User: The target is phosphohistidine phosphatase from Cytophagales, possibly one domain of it.
Target sequence: MARWLYLMRHAQSAERQSGQHDKDRDLTGTGMKEAATIGHFLKKNNYDVDLIVSSAAKRAESTARLVHGILNLKTEIHVEESLYEASVRNLLELTCGLDDGFKNILLIGHNPYISYFAELLTKAEIGSMATAGLVSIQFEISKWAEVTEGSGSFENYIHPSIIE
Starting minibinder: MIYDFDPLEREFDLRFMRREFPDVSDDVIDDDAVDDFVEYLNDPDGDVDDFVEKNPGFDKEDVEKFAKNMDQ

Backbone model:
Amino acid sequence: MARWLYLMRHAQSAERQSGQHDKDRDLTGTGMKEAATIGHFLKKNNYDVDLIVSSAAKRAESTARLVHGILNLKTEIHVEESLYEASVRNLLELTCGLDDGFKNILLIGHNPYISYFAELLTKAEIGSMATAGLVSIQFEISKWAEVTEGSGSFENYIHPSIIE
Amino acid sequence: MIYDFDPLEREFDLRFMRREFPDVSDDVIDDDAVDDFVEYLNDPDGDVDDFVEKNPGFDKEDVEKFAKNMDQ
Repeated sequence: MARWLYLMRHAQSAERQSGQHDKDRDLTGTGMKEAATIGHFLKKNNYDVDLIVSSAAKRAESTARLVHGILNLKTEIHVEESLYEASVRNLLELTCGLDDGFKNILLIGHNPYISYFAELLTKAEIGSMATAGLVSIQFEISKWAEVTEGSGSFENYIHPSIIE
Repeated sequence: MIYDFDPLEREFDLRFMRREFPDVSDDVIDDDAVDDFVEYLNDPDGDVDDFVEKNPGFDKEDVEKFAKNMDQ
């Protein structure tokens, strides 16, 4: 009955260029290295990830693609348009609606709301997540619809600077 | 709208801002300070000087750092 939710902030991104839509900002070279560092950490430590759900922002998709490729996942990345500007309530609603066929889900989103959501679910003091930072949350649930405030057990917070 | 007044999110806005600026009184870090910060954060031409003029006691560089960490 254990389900895992991994909340990940997209990796470091280029500043918005003149005339560029925010949604089109992509990763820096450092951001690509950050995403790869986290992907390799997950692989080395045998994390089970069944599905990656990504915001539609280019920087989140690029983070997702790097992690997906390193983990050699069989499932396609699910791009979720509502994650791009998701509030904390939107994140909770989305999580409650996740497909129960996937037990271990990596959700890639944006600050501040991804950080707020991590604290909402766990009641742990985690703080503002670093770029490519990943919070691991365990639930003793049979369905994602059972997710509520404080229902998750905070397991781990990793980010590129602590992994090297 | 830029200013969503969802009480849940406002609680987190205040909590995170108060943690980030421990040298600024919690009385100064109120709903108006959060609104001013959100306005600064969401304006691509936003000027941190405008924020600190409205909200005395904040260190300019710390505000810029926090805004970068909170960037979507």
Whatever is called a binding effect here is a computational prediction, and the structures are computed too, not measured. The first mutation is E9D, in the binder's helix 1. Does the E9D variant still hold onto the target as well as before?

Model: Yes, and even better, by prediction. E9 hydrogen-bonds to the target's S87, touches V88 and Y113, and its side chain also bonds to the backbone of V88. D9 keeps that backbone bond and the contacts with S87 and Y113, but loses the bond to S87. Nearby, the binder's L8 shifts from R89 to V88. The shorter side chain keeps its negative charge, though the contact changes alone don't explain the gain. E9D is carried forward in the current lead.

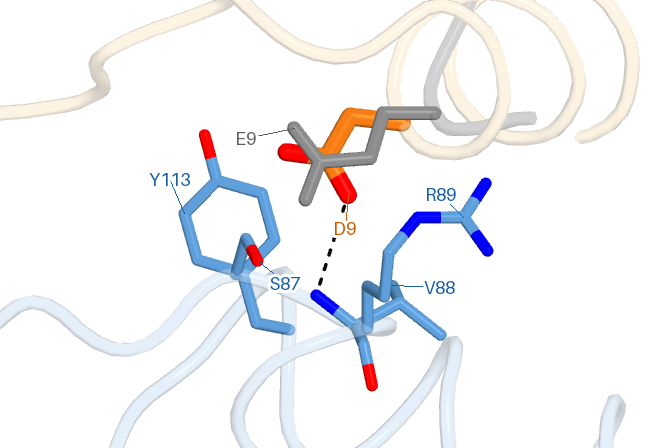
E9D, with the old side chain in gray, the new one in orange and the target's S87, V88, R89 and Y113 in blue. Only one of the repeated predictions is pictured each time, with dashes for its possible hydrogen bonds; some don't hold up in repeat predictions, and the text doesn't count them.

User: Next, a double mutant: D13K in helix 1 and N69Y in helix 4, near the binder's C-terminus. After D13K and N69Y, does the binder bind the target more or less avidly?

Model: Less avidly, the model suggests. D13 hydrogen-bonds to the target's Y116 and lies against it; K13 still touches Y116 but bonds to Y113 instead. At 69, the backbone bond to the target's N111 survives, and the new tyrosine reaches S128, M129 and A130. The contacts don't explain the loss, and the two mutations can't be told apart here. The current lead keeps D13 and N69.

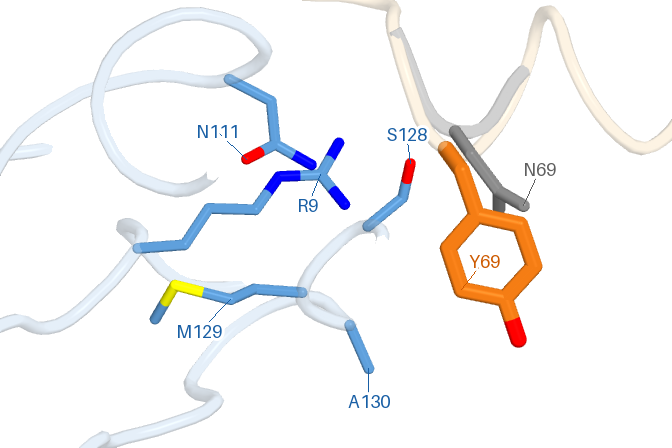
N69Y, one of the two mutations in this mutant, near the target's R9, N111, S128, M129 and A130.

User: Now F66L, also in helix 4. Does it compromise binding relative to the current lead?

Model: Yes, it compromises predicted binding badly. F66 only grazes the target's S128, and L66 has no lasting contact with the target at all. The wider change is in helix 1, where F12 loses its contact with E119 and F16 loses S115 and E119. An inference is that the bulky aromatic ring at 66 matters mostly inside the binder, helping to hold helix 1 in place. F66 stays.

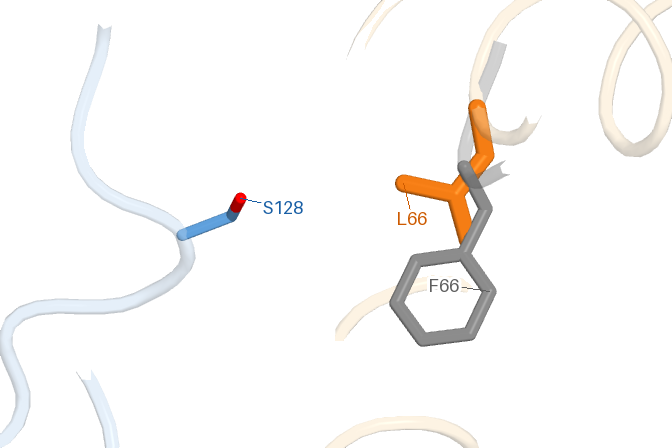
F66L, beside the target's S128.

User: Y3F removes a single hydroxyl from a loop residue near the binder's N-terminus. Does the Y3F variant still hold onto the target as well as before?

Model: Yes, just as well, as far as the prediction can tell. Y3 makes only a faint contact with the target's Y113, and F3 makes none that lasts. The hydroxyl probably does little here, since it has no bond to the target to lose. With no gain to bank, the current lead keeps Y3.

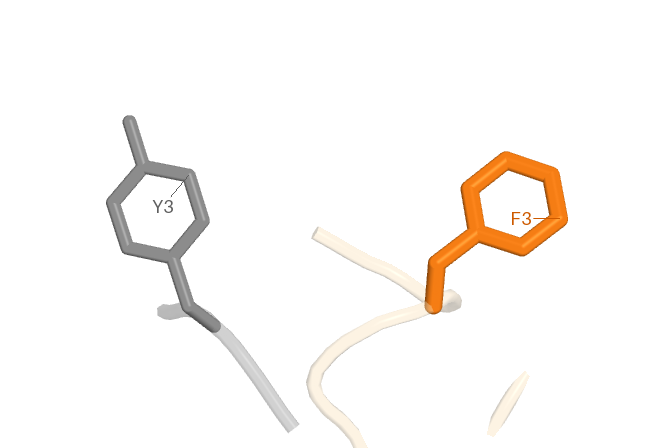
Y3F, with the old binder laid onto the new pose and no target residue close enough to be drawn.

User: What about R19K, in helix 1, which swaps one positive side chain for another? After R19K, does the binder bind the target more or less avidly?

Model: Less avidly, according to the prediction. R19 forms salt bridges with two acids on the target, E119 and E125, and rests against E125. K19 loses both salt bridges and only brushes E125, I126 and G127. So positive charge alone seems not to be enough; arginine's larger, flatter charged group probably suits this pair of acids better. R19 stays in the lead.

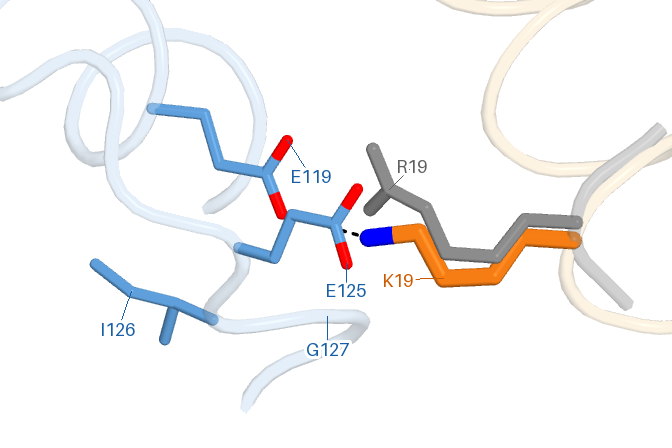
R19K, facing the target's E119, E125, I126 and G127.

User: Another double mutant, both in helix 1: D13A and F16R. Do they compromise binding relative to the current lead?

Model: Yes, and the predicted loss is large. D13 gives up its hydrogen bond to the target's Y116, leaving A13 with a slight touch. F16 lies against S115, Y116, E119 and G127; R16 keeps Y116 and G127 and adds a salt bridge with E119 and a hydrogen bond to S128. Those new polar bonds evidently don't make up for what is lost, but this mutant can't say which mutation does the harm. Neither is kept.

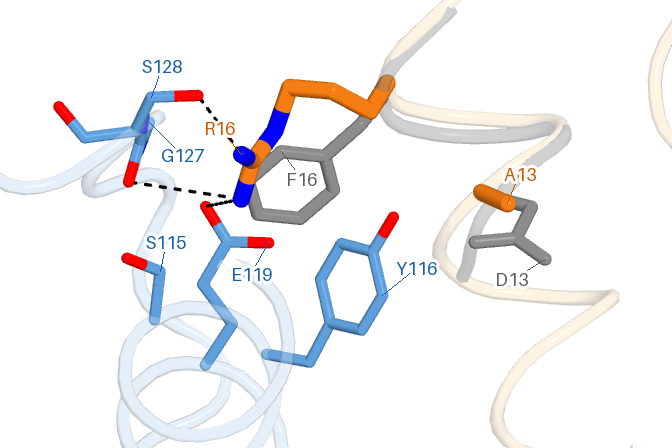
D13A and F16R, near the target's S115, Y116, E119, G127 and S128.

User: Back to position 19, this time reversing its charge with R19E. Does the R19E variant still hold onto the target as well as before?

Model: No, it is predicted to hold on far less well. R19's salt bridges with the target's E119 and E125 can't form with a glutamate, and the model can't place the mutant reliably on the target. The likely reason is repulsion: a negative side chain now faces two others. The current lead is unchanged.

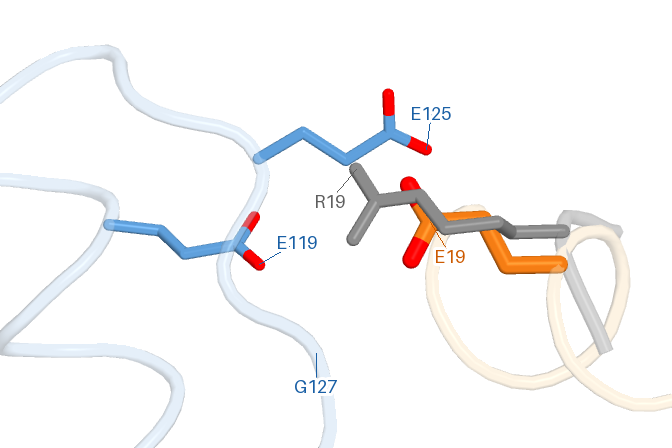
R19E, opposite the target's E119, E125 and G127.

User: D9Y revisits the position changed at the start, replacing a small acid with a large aromatic. After D9Y, does the binder bind the target more or less avidly?

Model: Far less avidly, by the model's estimate. D9 touches the target's S87 and Y113, and its side chain bonds to the backbone of V88. For Y9 there is no trustworthy placement, so its contacts can't be read. Tyrosine is much bulkier and lacks the negative charge, and either could be the problem. D9 remains.

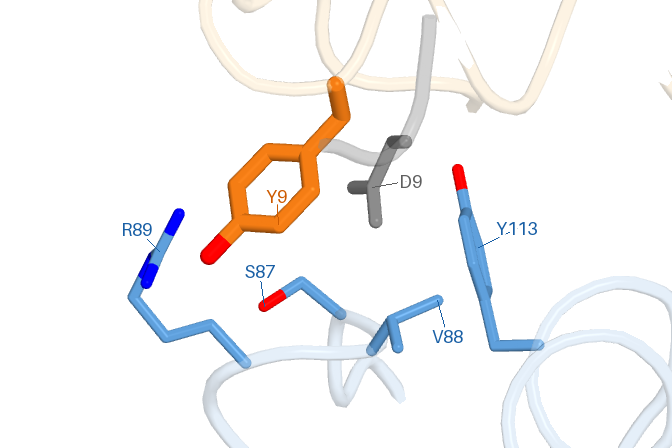
D9Y, laid onto the earlier design's pose, near the target's S87, V88, R89 and Y113.

User: F16Y adds a hydroxyl to the ring in the middle of helix 1. Does it compromise binding relative to the current lead?

Model: Yes, it is expected to weaken it. That may surprise, because Y16 keeps all of F16's neighbors on the target (S115, Y116, E119 and G127) and its side chain gains hydrogen bonds to E119 and to the backbone of S115 and G127. More bonds on paper don't mean a better prediction. Perhaps the spot favors a purely greasy ring, with the added polarity costing more than it returns. F16 stays.

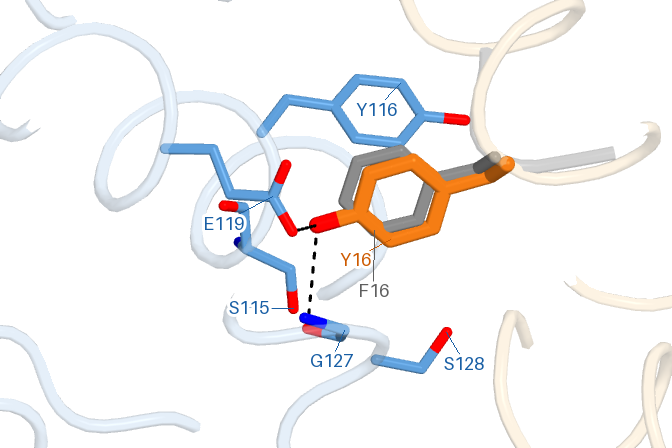
F16Y, among the target's S115, Y116, E119, G127 and S128.

User: One turn earlier in helix 1, F12T trades a large aromatic for a small polar residue. Does the F12T variant still hold onto the target as well as before?

Model: No, the prediction is much poorer. F12 covers the target's V88, Y116, E119 and L120. With T12 the model finds no dependable placement for the binder. Threonine is probably too small and too polar to fill the space of a phenyl ring beside V88 and L120. The lead keeps F12.

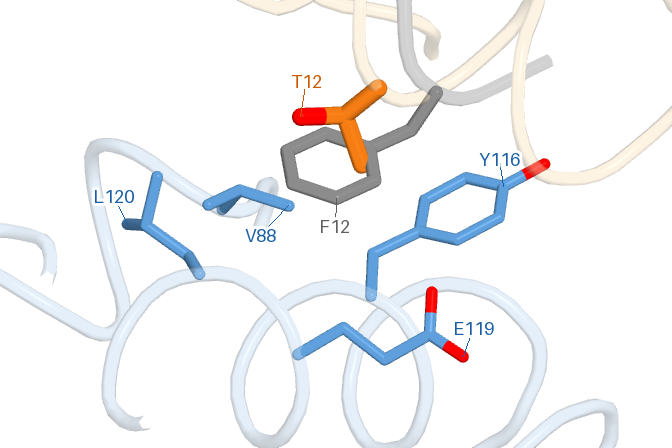
F12T, near the target's V88, Y116, E119 and L120.

User: D4H is in the N-terminal loop. After D4H, does the binder bind the target more or less avidly?

Model: Less avidly, it seems from the prediction. D4 has only a marginal contact with the target's Y113. H4 does more locally: its side chain bonds to the backbone of E85, and it touches E85, S87 and Y113. Meanwhile the binder's C-terminal tail rearranges, with N69, D71 and Q72 losing backbone bonds to N111, R9 and H10, while M70 and Q72 gain others to R9 and S13. The new local contacts may come at the tail's expense. D4 is retained.

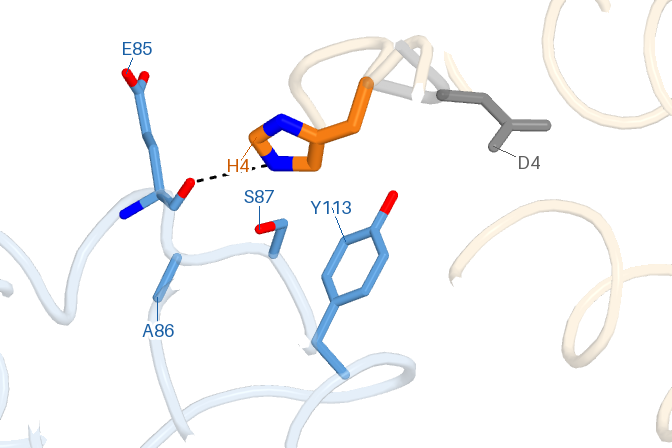
D4H, near the target's E85, A86, S87 and Y113.

User: Position 12 again, now with a greasy but flexible side chain: F12M. Does it compromise binding relative to the current lead?

Model: Yes, the model has it binding less well. Of F12's contacts with V88, Y116, E119 and L120, M12 keeps only Y116. The binder's D4 picks up a hydrogen bond to Y113, which doesn't rescue the result. Methionine is greasy, but it seems a poor stand-in for a broad, rigid ring. F12 stays.

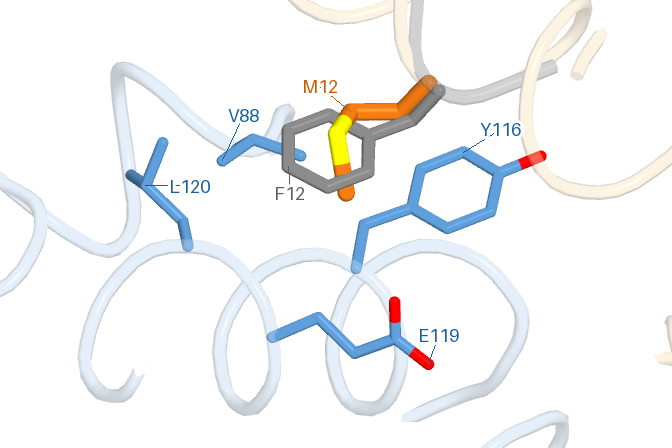
F12M, near the target's V88, Y116, E119 and L120.

User: F16H puts a smaller, more polar ring at position 16. Does the F16H variant still hold onto the target as well as before?

Model: No, it is predicted to do far worse. H16 hydrogen-bonds to the target's Y116 and stays against it, but loses S115, E119 and G127. As with F16Y, a new polar bond doesn't pay for the change, which fits a site that prefers a large, greasy ring. The lead is unchanged.

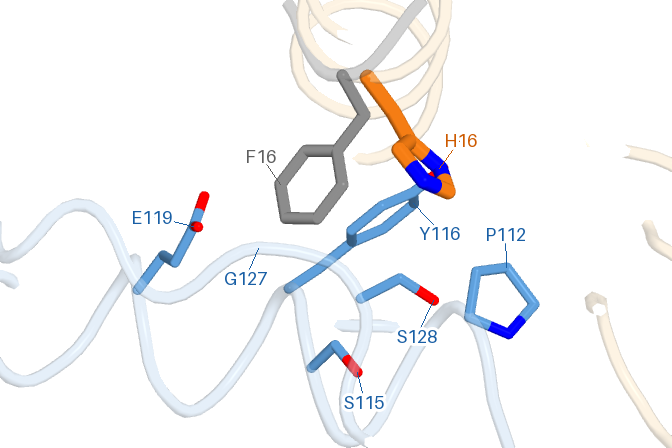
F16H, near the target's P112, S115, Y116, E119, G127 and S128.

User: A double mutant next: I2L in the N-terminal loop and R19Q in helix 1. After I2L and R19Q, does the binder bind the target more or less avidly?

Model: Less avidly, on the computed evidence. I2 sits against the target's P112 and Y113, while L2 has just a light touch on Y113. Q19 still rests on E125 but, being uncharged, can't form R19's salt bridges with E119 and E125. The binder's R15 gains one with E119, which isn't enough to compensate. Losing the charge at 19 is a plausible cause, but I2L may share the blame. Both mutations are dropped.

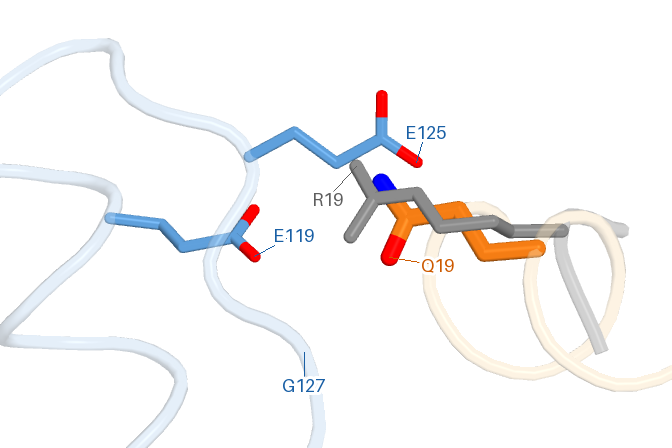
R19Q, one of the two mutations in this mutant, near the target's E119, E125 and G127.

User: M70F is in the C-terminal tail. Does it compromise binding relative to the current lead?

Model: No, it's a predicted improvement. M70 touches the target's P112 and Y116; F70 keeps P112 and gives up Y116. Next to it, the binder's N69 gains a hydrogen bond to S128 and settles against it. A flat aromatic ring often sits well against proline, which may help here. M70F joins E9D in the current lead.

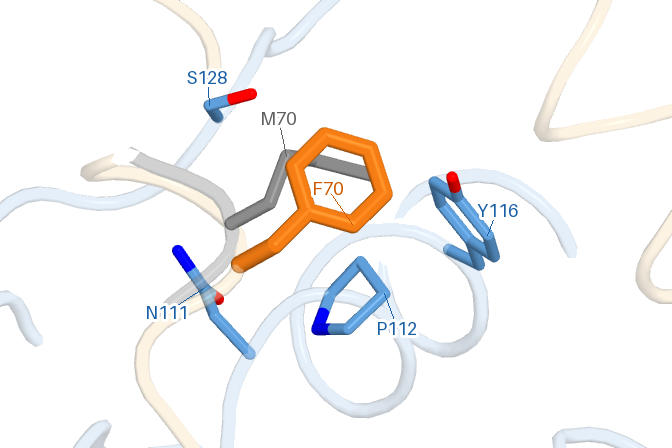
M70F, near the target's N111, P112, Y116 and S128.

User: Now D6E, in the loop before helix 1, together with D9H. Does this variant still hold onto the target as well as before?

Model: No, predicted binding falls a long way. D6 forms a salt bridge with the target's R89, and D9's side chain bonds to the backbone of V88. Neither E6 nor H9 can be placed with any confidence. D6E keeps the charge and D9H gives up an acid, so the second looks the likelier culprit, but the pair can't be separated. The lead keeps both aspartates.

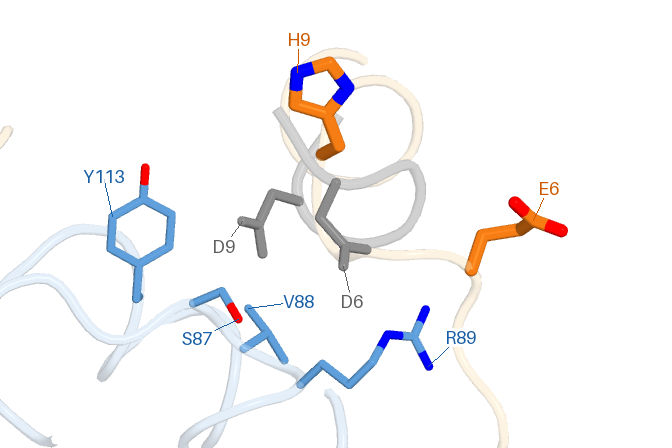
D6E and D9H, laid onto the earlier design's pose, near the target's S87, V88, R89 and Y113.

User: Next, V38L in helix 2 and F66Y in helix 4. After V38L and F66Y, does the binder bind the target more or less avidly?

Model: More avidly, the prediction says. Position 38 has no lasting contact with the target before or after, and Y66 makes just a light one with Y116. The gains lie elsewhere: Y3's backbone bonds to Y113, and D71 forms a salt bridge with R9 and a hydrogen bond to H10. In exchange, D71 loses its salt bridge with R25, N69 its bond to S128, and Q72 a backbone bond to R59. Both mutations may act through the binder's own packing, but their shares are unknown. Both are carried forward.

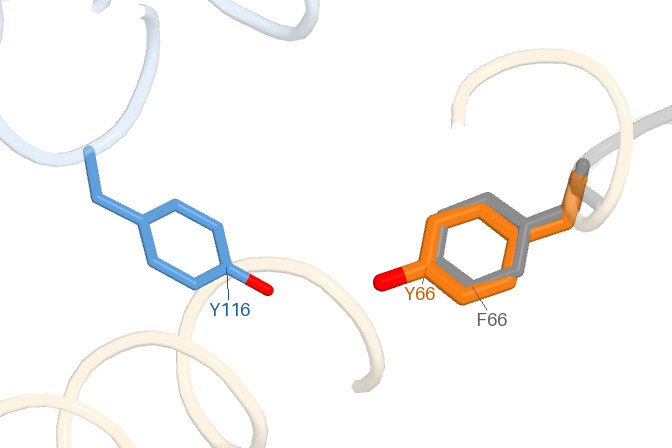
F66Y, one of the two mutations in this mutant, near the target's Y116.

User: Which design is the overall best, and how does it compare with the start?

Model: It is this last lead, carrying E9D, M70F, V38L and F66Y. It is predicted to bind far better than the starting design, with a confidently modelled interface.
Final design: MIYDFDPLDREFDLRFMRREFPDVSDDVIDDDAVDDFLEYLNDPDGDVDDFVEKNPGFDKEDVEKYAKNFDQ

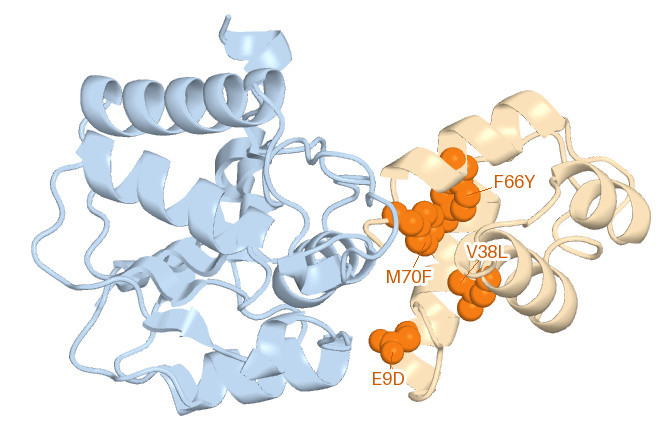
The whole final complex, with the target in pale blue, the binder in pale orange and the side chains that differ from the start as orange spheres.

User: So what does this target want from a binder?

Model: The predictions favor a greasy, aromatic center on helix 1. F12 and F16 lie over Y116 and E119, and every replacement tried there scores worse, whether smaller, more flexible or more polar, even when it adds hydrogen bonds.

Around that center, charge should be matched. Position 19 wants arginine facing E119 and E125: lysine falls short, glutamate is far worse, and glutamine does worse too, though alongside I2L. Position 9 wants a short acid near S87 and V88; aspartate beats glutamate, and tyrosine fails. D6 pairs with R89, but it was changed only together with D9, so its own weight is open. So is that of D13, beside Y116.

In the tail, phenylalanine at 70 is favored against P112, while D71 reaches R9 and H10. Position 66 hardly touches the target, yet it seems to need an aromatic ring: leucine is costly, while tyrosine is accepted alongside V38L.

What to avoid, then, is polar or undersized side chains at 12 and 16, negative charge at 19, bulk at 9, and judging a mutation by its count of new bonds alone.